# An antibody Fv against a chromate resistance protein

Let's begin with the starting design, an antibody Fv that sits against helices and loops of a chromate resistance protein from the Terrabacteria group.

Target sequence: MLFAGRWCADPPHHHDMAVWEKTEVKWVTRQRPKTDRIACPWLIRRFIDPAADILYVPHDQVLATADRYGAHSFDAPGAEYTHRAAKCSFEVLLEEFGLSRDPALVRLAAIVHAADVADDLHTDPLGAGLLAIGEGGLAVESDDLRLLEKGSFIYDALYAWCQQAVAPPSQSATGDV

Starting design: VH: DVQLQESGPSLVKPSQTLSLTCSVTGDSLNVFLWSWIRKFPGNRLEYMGYVTVFGSTYYNPSLKSRISITRDTSKNQYYLDLNSVTTEDTATYYCANQIYFYWGQGTLVTVSA VL: DIVLTQSPATLSVTPGNSVSLSCRASQSVSIVLHWYQQKSHESPRLLIKFASSLESGIPSRFSGSGSGTDFTLSINSVETEDFGMYFCQQSQSLPFTFGGGTKLEIK

Co-folded model of the target and the binder:
């Protein structure tokens, strides 16, 4: 049965299943995420594709997995979205998806960059803290998808902090303190 | 300065397809996430779905494959098609940018014989 | 689907008084909850994003708090321009859902 925008009550044969059913777009990177490989999926799910399916695989399987599933690859050698020149993968995603227009995301990117790029750790005072959280996360959580779930709260909190840090100074409202 | 404007018929007969256009100015459809949301009489809001920068879509399961969201990046427009409408589909329809929470003006569509 | 329950359904207030509006989620949404105001014949207007971050251009008499399942929108010293509908929305899990709204009206 051709799936031309219509749901069919009797699904087609196996070789037609991918055309027949909607599947989440897959994104793939190296297992055991610490910094960029938590920040990037957080950005993807919050700002690019909330339905994205995140795959963590061994280092040498990222590109092969991307080919096998038609997935977008990130933060791995040869990946579609990875470190470019002095920029970490998070910064590359911001630029590629027009998200650099959000000054809170730009502020967050400086923190992620400092935590992810060893030579630049000193460039943001929050970098060392974020790095410590990433390293500690690997020690306390062995399931990478659960680690991403837990790390997502940390990035929600950092993003909220960045929004306040870049906001214009507040003004007195009617109903003064 | 992003602006979104819905256009399409204000009256649709039962069993027909409701088709709306969102025209976007001030930004490109090649960035961000672009959504359709509707508000029923009685103030209930429903998130209908979105289209991504890659053209992939998400649809609320409540719409049971009646919904299609498409785009034309050359016109900077994206579209809603809702098939087999009933009077229960009477609502104000909004297009929205999910990232910056921009909303169109909304367009009331009445489904009536 | 995550159900957002807003209370009260209607809140009558004299201008100058302060109010709090509640939004309760059926399961945790972390801090990924947003507050909107909608006046008659207008589009929703974002007030608060991510539970507590005040949107640019929104008066500081508005504030948001909470995390997980219980969220509050507070308006200190309500002004006549504040009357209208208030909705919460979660974007933690698909499908995104909205609360049923609270109508803020003059007493």
């Amino acid at each position: 049965m051709l799936f031309a925008g219509r749901w069919c009550a009797d699904p087609p044969h196996h070789h037609d299943m991918a055309v027949w059913e909607k599947t989440e777009v897959k994104w793939v990177t190296r297992q055991r995420p610490k910094t960029d490989r938590i920040a990037c999926p957080w950005l993807i799910r919050r700002f690019i594709d909330p339905a994205a399916d995140i795959l963590y695989v061994p280092h040498d399987q990222v590109l092969a997995t991307a080919d096998r599933y038609g997935a977008h690859s990130f933060d791995a050698p040869g990946a579609e979205y990875t470190h470019r020149a002095a920029k970490c993968s998070f910064e590359v995603l911001l630029e590629e998806f027009g998200l650099s227009r959000d000054p809170a995301l730009v502020r967050l990117a400086a923190i992620v960059h400092a935590a992810d790029v060893a030579d630049d750790l000193h460039t943001d005072p929050l970098g060392a803290g974020l790095l410590a959280i990433g390293e500690g996360g690997l020690a306390v959580e062995s399931d990478d998808l659960r680690l991403l779930e837990k790390g997502s709260f940390i990035y929600d909190a950092l993003y909220a902090w960045c929004q306040q840090a870049v906001a214009p100074p507040s003004q007195s409202a009617t109903g003064d303190v | 300065d992003v602006q979104l404007q819905e256009s399409g018929p204000s009256l649709v007969k039962p069993s027909q397809t409701l088709s709306l256009t969102c025209s976007v100015t001030g930004d490109s459809l090649n960035v961000f996430l672009w959504s359709w949301i509707r508000k029923f009489p009685g103030n209930r809001l429903e998130y209908m779905g979105y289209v991504t920068v890659f053209g992939s879509t998400y649809y609320n399961p409540s719409l049971k494959s009646r919904i299609s969201i498409t785009r034309d990046t050359s016109k900077n427009q994206y579209y809603l098609d809702l098939n087999s409408v009933t009077t229960e589909d009477t609502a104000t329809y909004y297009c929205a940018n999910q990232i910056y929470f921009y909303w169109g003006q909304g367009t009331l569509v009445t489904v009536s014989a | 689907d995550i159900v957002l329950t807003q209370s009260p359904a209607t809140l009558s207030v004299t201008p100058g008084n302060s109010v709090s509006l509640s939004c309760r989620a059926s399961q945790s949404v972390s801090i990924v909850l947003h507050w909107y105001q909608q006046k008659s014949h207008e589009s929703p207007r974002l007030l608060i994003k991510f539970a507590s971050s005040l949107e640019s251009g929104i008066p500081s008499r508005f504030s948001g708090s909470g995390s997980g399942t219980d969220f509050t929108l507070s308006i200190n010293s309500v002004e006549t321009e504040d009357f209208g509908m208030y909705f919460c929305q979660q974007s933690q899990s698909l499908p995104f859902t909205f609360g049923g709204g609270t109508k803020l009206e003059i007493k």

Numbering is sequential along each chain. I label binder residues heavy or light, so unlabelled residues belong to the target.

The heavy chain covers F97 and G98 and reaches toward W27 and H72. The light chain lies against R46, D156, Y159 and Q163, and both chains meet over P50. Every structure and binding effect here is a computed prediction; none has been measured.

## Light Q92->D

Light Q92, in CDR-L3, hydrogen-bonds to R46. If we put aspartate here, the target is predicted to find the Fv a tighter partner, and this mutant becomes the current lead.

The hydrogen bond turns into a salt bridge, and the pose shifts. Pairing with the arginine's positive charge probably outweighs repulsion from nearby D156.

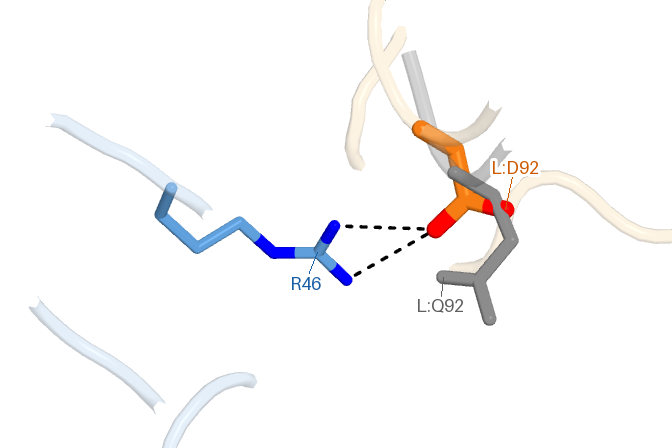
Light Q92->D beside target R46, with the old side chain gray, the new one orange and the target's residues blue. Dashes in these pictures mark polar contacts in a single prediction; a bond that most other predictions lack is treated as absent in the text.

## Heavy V53->F/F54->H

In CDR-H2, heavy V53 rests on F97, and heavy F54 lies against W27, H72, Y81 and F97. Predicted binding deteriorates after the pair, so the current lead stays.

Both new residues keep those neighbours, and the histidine even adds hydrogen bonds to H72 and Y81. The contacts don't explain the loss, and we can't assign it to either mutation.

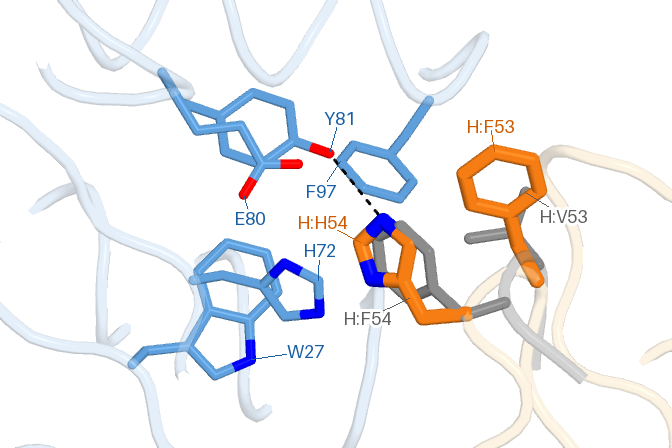
Heavy V53->F/F54->H with target W27, H72, Y81 and F97.

## Heavy F32->Y/F54->P

Heavy F32, in CDR-H1, touches G98 and R101, while heavy F54 sits in that aromatic cluster. The modelled complex holds together more tightly than the current lead's, and we carry both mutations forward.

The Fv repositions. The tyrosine now nestles against I48, D49, H72 and F97 and hydrogen-bonds to H72, which the proline only grazes. Heavy N30 reaches the E96 backbone, while heavy D27 loses its salt bridge to R101. Perhaps the smaller proline makes room for the tyrosine, but this mutant can't divide the credit.

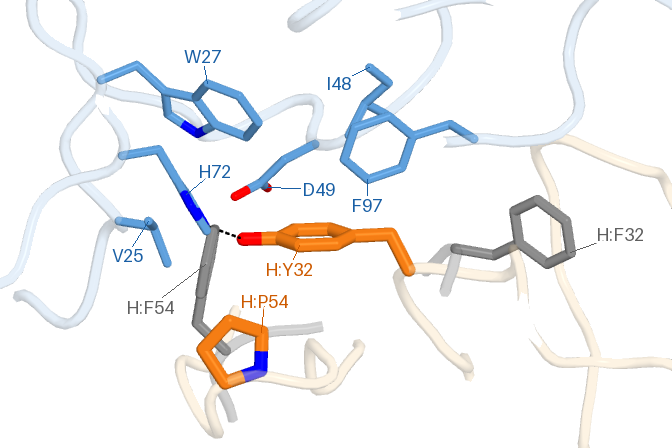
Heavy F32->Y/F54->P near target I48, D49, H72 and F97, with the old binder laid onto the new pose.

## Heavy T52->H/Y100->D

Heavy T52 brushes V25 and D49. Heavy Y100, in CDR-H3, hydrogen-bonds to the F97 backbone and leans on L99 and R101. Predicted affinity for this mutant is severely compromised, and we set it aside.

The aspartate forms a salt bridge with R101, but the histidine makes only glancing contact, the pose moves, and heavy N30 loses its hold. Either mutation could be responsible. Notice that a new salt bridge guarantees nothing.

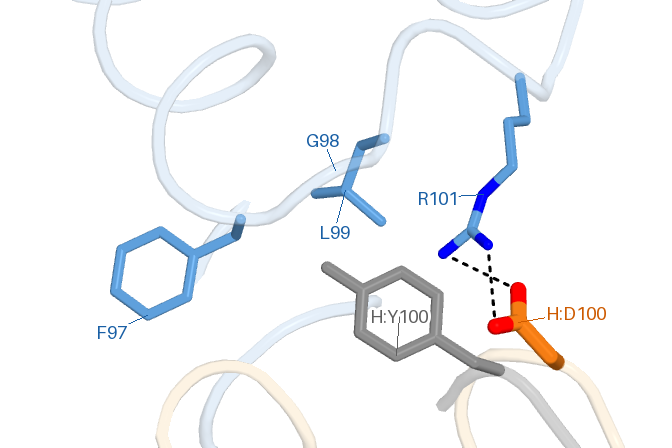
Heavy Y100->D with target F97, G98, L99 and R101.

## Heavy Y32->I

Heavy Y32 lies among I48, D49 and F97, bonded to H72. With isoleucine there, the Fv is predicted to be a far worse binder than the current lead.

Isoleucine keeps I48 and F97 but loses D49 and H72, and the backbone bonds made by heavy N30 and heavy Y100 go too. A short, branched hydrocarbon probably cannot span this partly polar site.

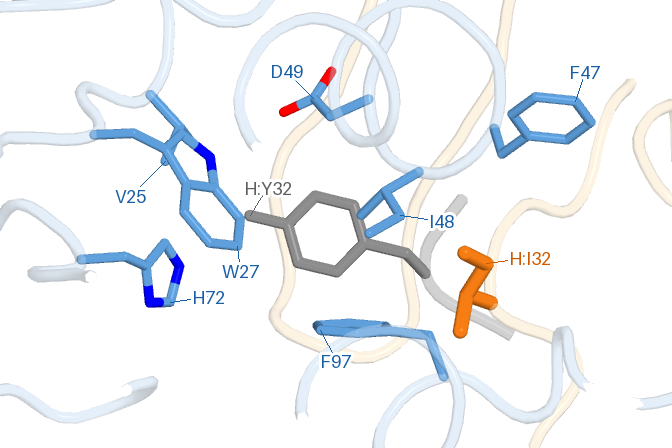
Heavy Y32->I with target I48, D49, H72 and F97.

## Heavy P54->S

Heavy P54 hardly meets the target, just skimming H72. What serine does, basically, is reduce predicted binding.

Serine skims H72 as well, yet the pose shifts and heavy N30 comes away from E96, F97 and G98. So proline may work indirectly, by restricting the shape of CDR-H2.

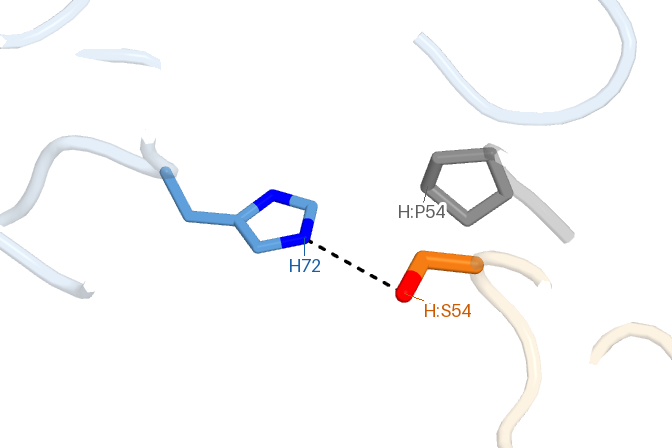
Heavy P54->S beside target H72.

## Heavy Y50->A

Heavy Y50, in CDR-H2, rests on P50 and hydrogen-bonds to D49 and the A51 backbone. If alanine goes in, the target is expected to find the Fv a much looser partner.

Alanine makes no lasting contact, and the Fv moves, again dislodging heavy N30. The tyrosine looks like an anchor, with a ring for the proline and a hydroxyl for the polar groups beside it.

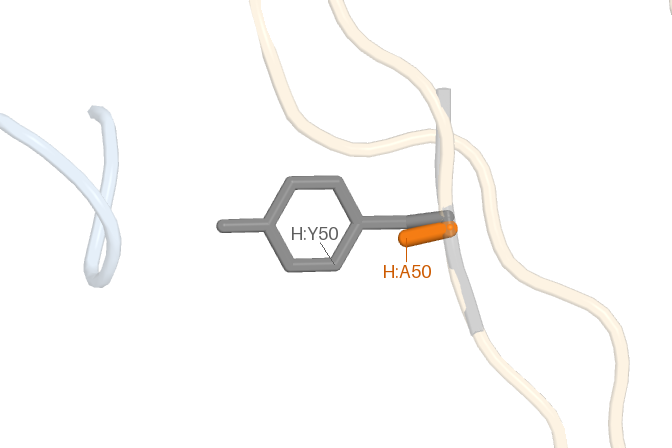
Heavy Y50->A, with the old binder laid onto the new pose and no target residue near enough to draw.

## Light F50->K

Light F50, in CDR-L2, sits against F47 and Y159, and its backbone bonds to Q163. With lysine, computed binding deteriorates.

Those contacts all survive, although the pose shifts and light I31 leaves A160. A flexible, charged chain is presumably a poorer match for two aromatic rings than another ring is.

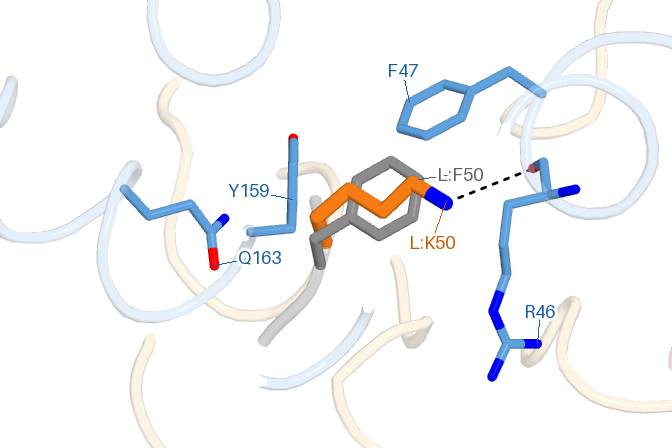
Light F50->K with target R46, F47, Y159 and Q163.

## Heavy T57->H / light S53->N

Heavy T57 has no consistent contact, while light S53 hydrogen-bonds to Q163. This complex is predicted to be less tight than the current lead's.

The histidine just brushes E21 and K22. The asparagine fails to keep the bond to Q163, and light F50 loses its own. That may be the cost, though neither mutation is tested alone.

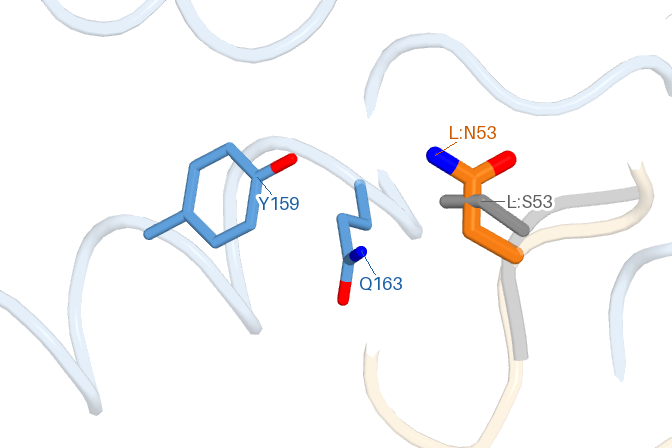
Light S53->N with target Y159 and Q163.

## Light V32->S

Light V32, in CDR-L1, lies against R46. With serine, predicted affinity is essentially unaltered, and the current lead keeps its valine.

Serine hydrogen-bonds to R46 instead. Arginine offers both a hydrocarbon stem and a polar tip, so this may be an even trade.

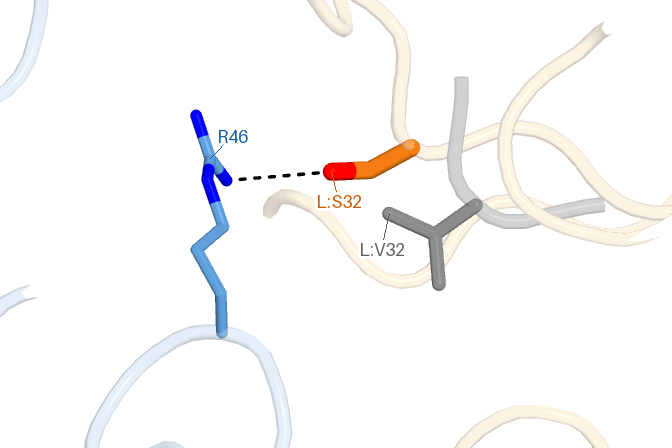
Light V32->S beside target R46.

## Heavy Y32->H/L33->M

Heavy Y32 bridges H72 and F97, and its neighbour heavy L33 lightly touches I48, D49 and P50. The double mutant is modelled as a worse binder than the current lead.

Methionine settles on P50, but histidine retains only F97. I suspect the lost reach to H72, although methionine may share the blame.

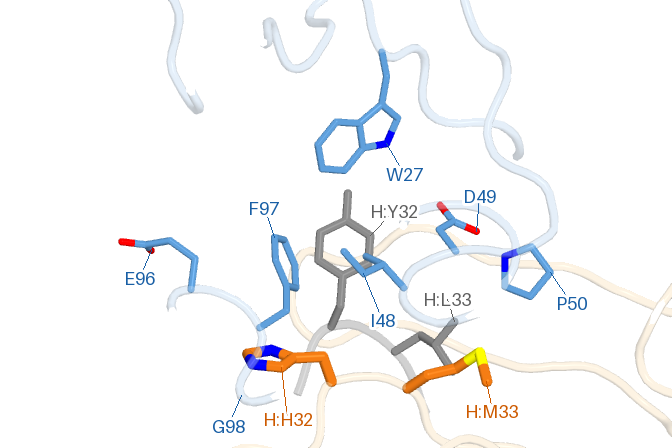
Heavy Y32->H/L33->M with target I48, D49, P50 and F97.

## Heavy Y32->W/P54->T

Both original residues face H72, heavy Y32 with a hydrogen bond and heavy P54 with the faintest touch. What this pair does is sharply reduce predicted binding.

Threonine packs against H72, but tryptophan holds only F97, and heavy N30 loses E96 as the pose changes. The larger ring may not fit, and removing proline may add to the damage.

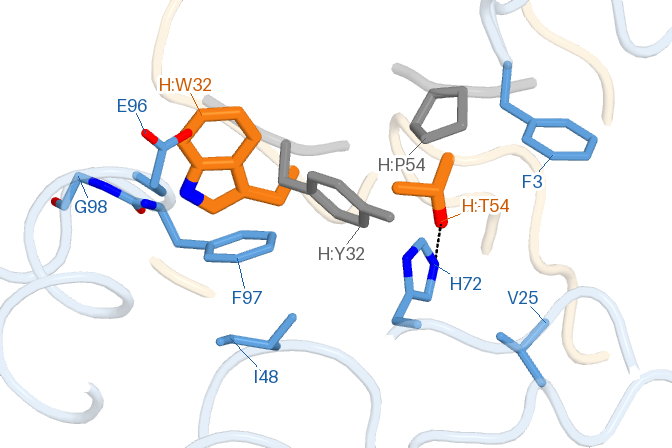
Heavy Y32->W/P54->T with target I48, H72, E96 and F97.

## Heavy N30->F / light S91->K

Heavy N30 bonds to the E96 backbone and touches F97 and G98; light S91 grazes R46. With both mutations, the target is predicted to find the Fv a looser partner.

Phenylalanine keeps the packing but cannot make the hydrogen bond. Lysine brings a positive charge near R46 with hardly any contact. Either could account for the drop.

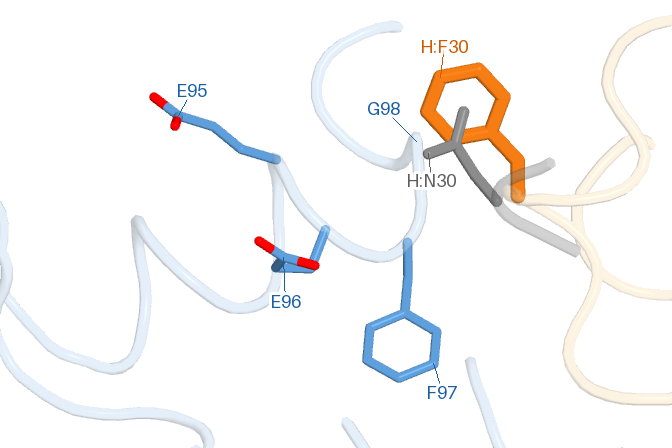
Heavy N30->F with target E96, F97 and G98.

## Heavy Y32->F

This mutation removes just the hydroxyl from heavy Y32, the residue bonded to H72. Predicted binding deteriorates.

The ring shifts onto F47, keeps I48 and F97, and loses D49 and H72. With heavy P54 still present, this is our cleanest evidence that the hydroxyl matters. It suggests tyrosine supplies a combination of shape and polar reach that isoleucine, histidine and tryptophan also miss.

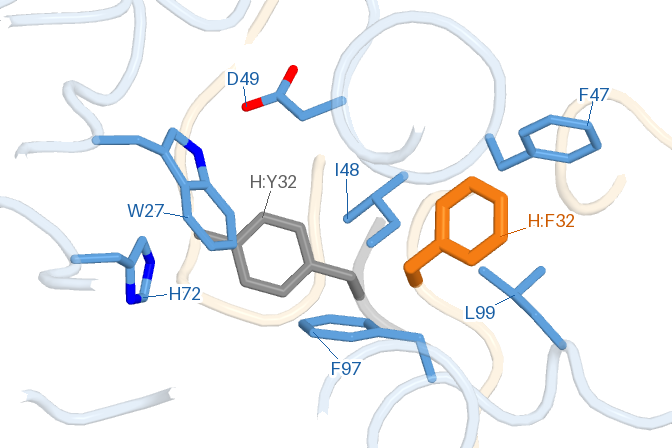
Heavy Y32->F with target F47, I48, D49, H72 and F97.

## Light F50->L

We return to light F50, with its ring against F47 and Y159 and its backbone bond to Q163. The leucine complex is computed to be less tight than the current lead's.

Leucine touches Y159 and A160 but loses F47 and the Q163 bond, and the pose shifts. Since lysine also falls short, the site seems to prefer an aromatic ring, beyond simple hydrophobicity.

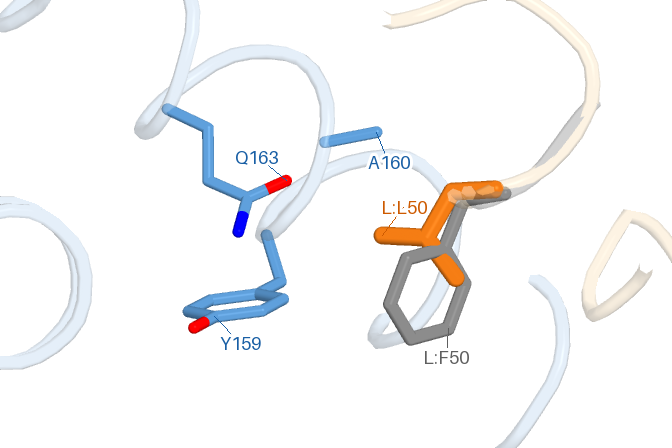
Light F50->L near target Y159, A160 and Q163, with the old binder laid onto the new pose.

## Heavy Y100->V

Heavy Y100 contacts L99, R101 and the F97 backbone. With valine, predicted affinity is about the same, and the current lead stays.

Valine has no stable contact, but heavy I99 picks up I48 in the shifted pose, perhaps compensating. Losing this tyrosine is therefore unlikely, by itself, to explain the result of heavy T52->H/Y100->D.

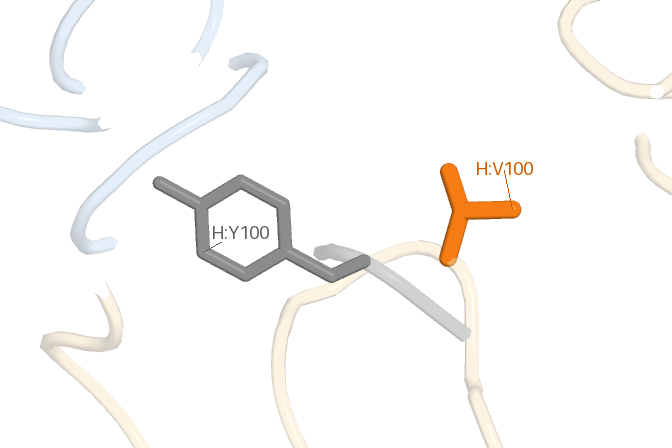
Heavy Y100->V, with the old binder laid onto the new pose and no target residue within drawing range.

## What this target wants

The best design overall carries light Q92->D and heavy F32->Y/F54->P. It is predicted to bind far better than the start, with a confidently modelled interface.

Final design: VH: DVQLQESGPSLVKPSQTLSLTCSVTGDSLNVYLWSWIRKFPGNRLEYMGYVTVPGSTYYNPSLKSRISITRDTSKNQYYLDLNSVTTEDTATYYCANQIYFYWGQGTLVTVSA VL: DIVLTQSPATLSVTPGNSVSLSCRASQSVSIVLHWYQQKSHESPRLLIKFASSLESGIPSRFSGSGSGTDFTLSINSVETEDFGMYFCQQSDSLPFTFGGGTKLEIK

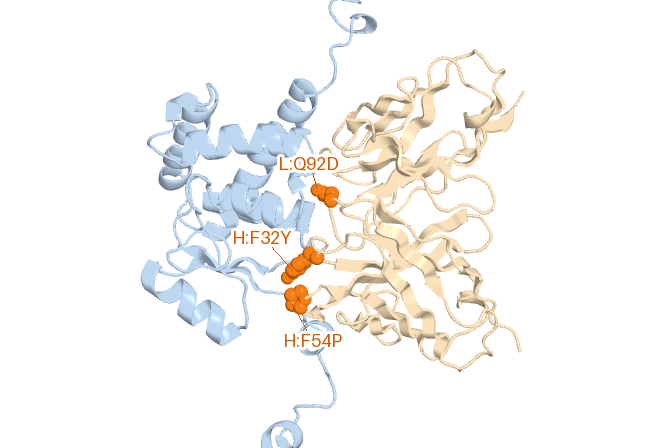
The whole final complex, with the target pale blue, the binder pale orange and side chains that differ from the start as orange spheres.

The predictions favor tyrosine at heavy 32, reaching H72 beside F97, and at heavy 50, gripping the D49 to A51 loop. They favor proline at heavy 54, probably for loop shape, an aromatic ring at light 50 against F47 and Y159, and aspartate at light 92 opposite R46. Small hydrogen-bonding residues at heavy 30 and light 53 look worth keeping, though that evidence comes from paired mutations.

There is some freedom at light 32, which tolerates serine, and heavy 100, which tolerates valine. The predictions argue against shrinking either anchoring tyrosine, removing the hydroxyl at heavy 32, or replacing the ring at light 50 with a flexible chain. Above all, they discourage trading the existing fit for an isolated new hydrogen bond or salt bridge.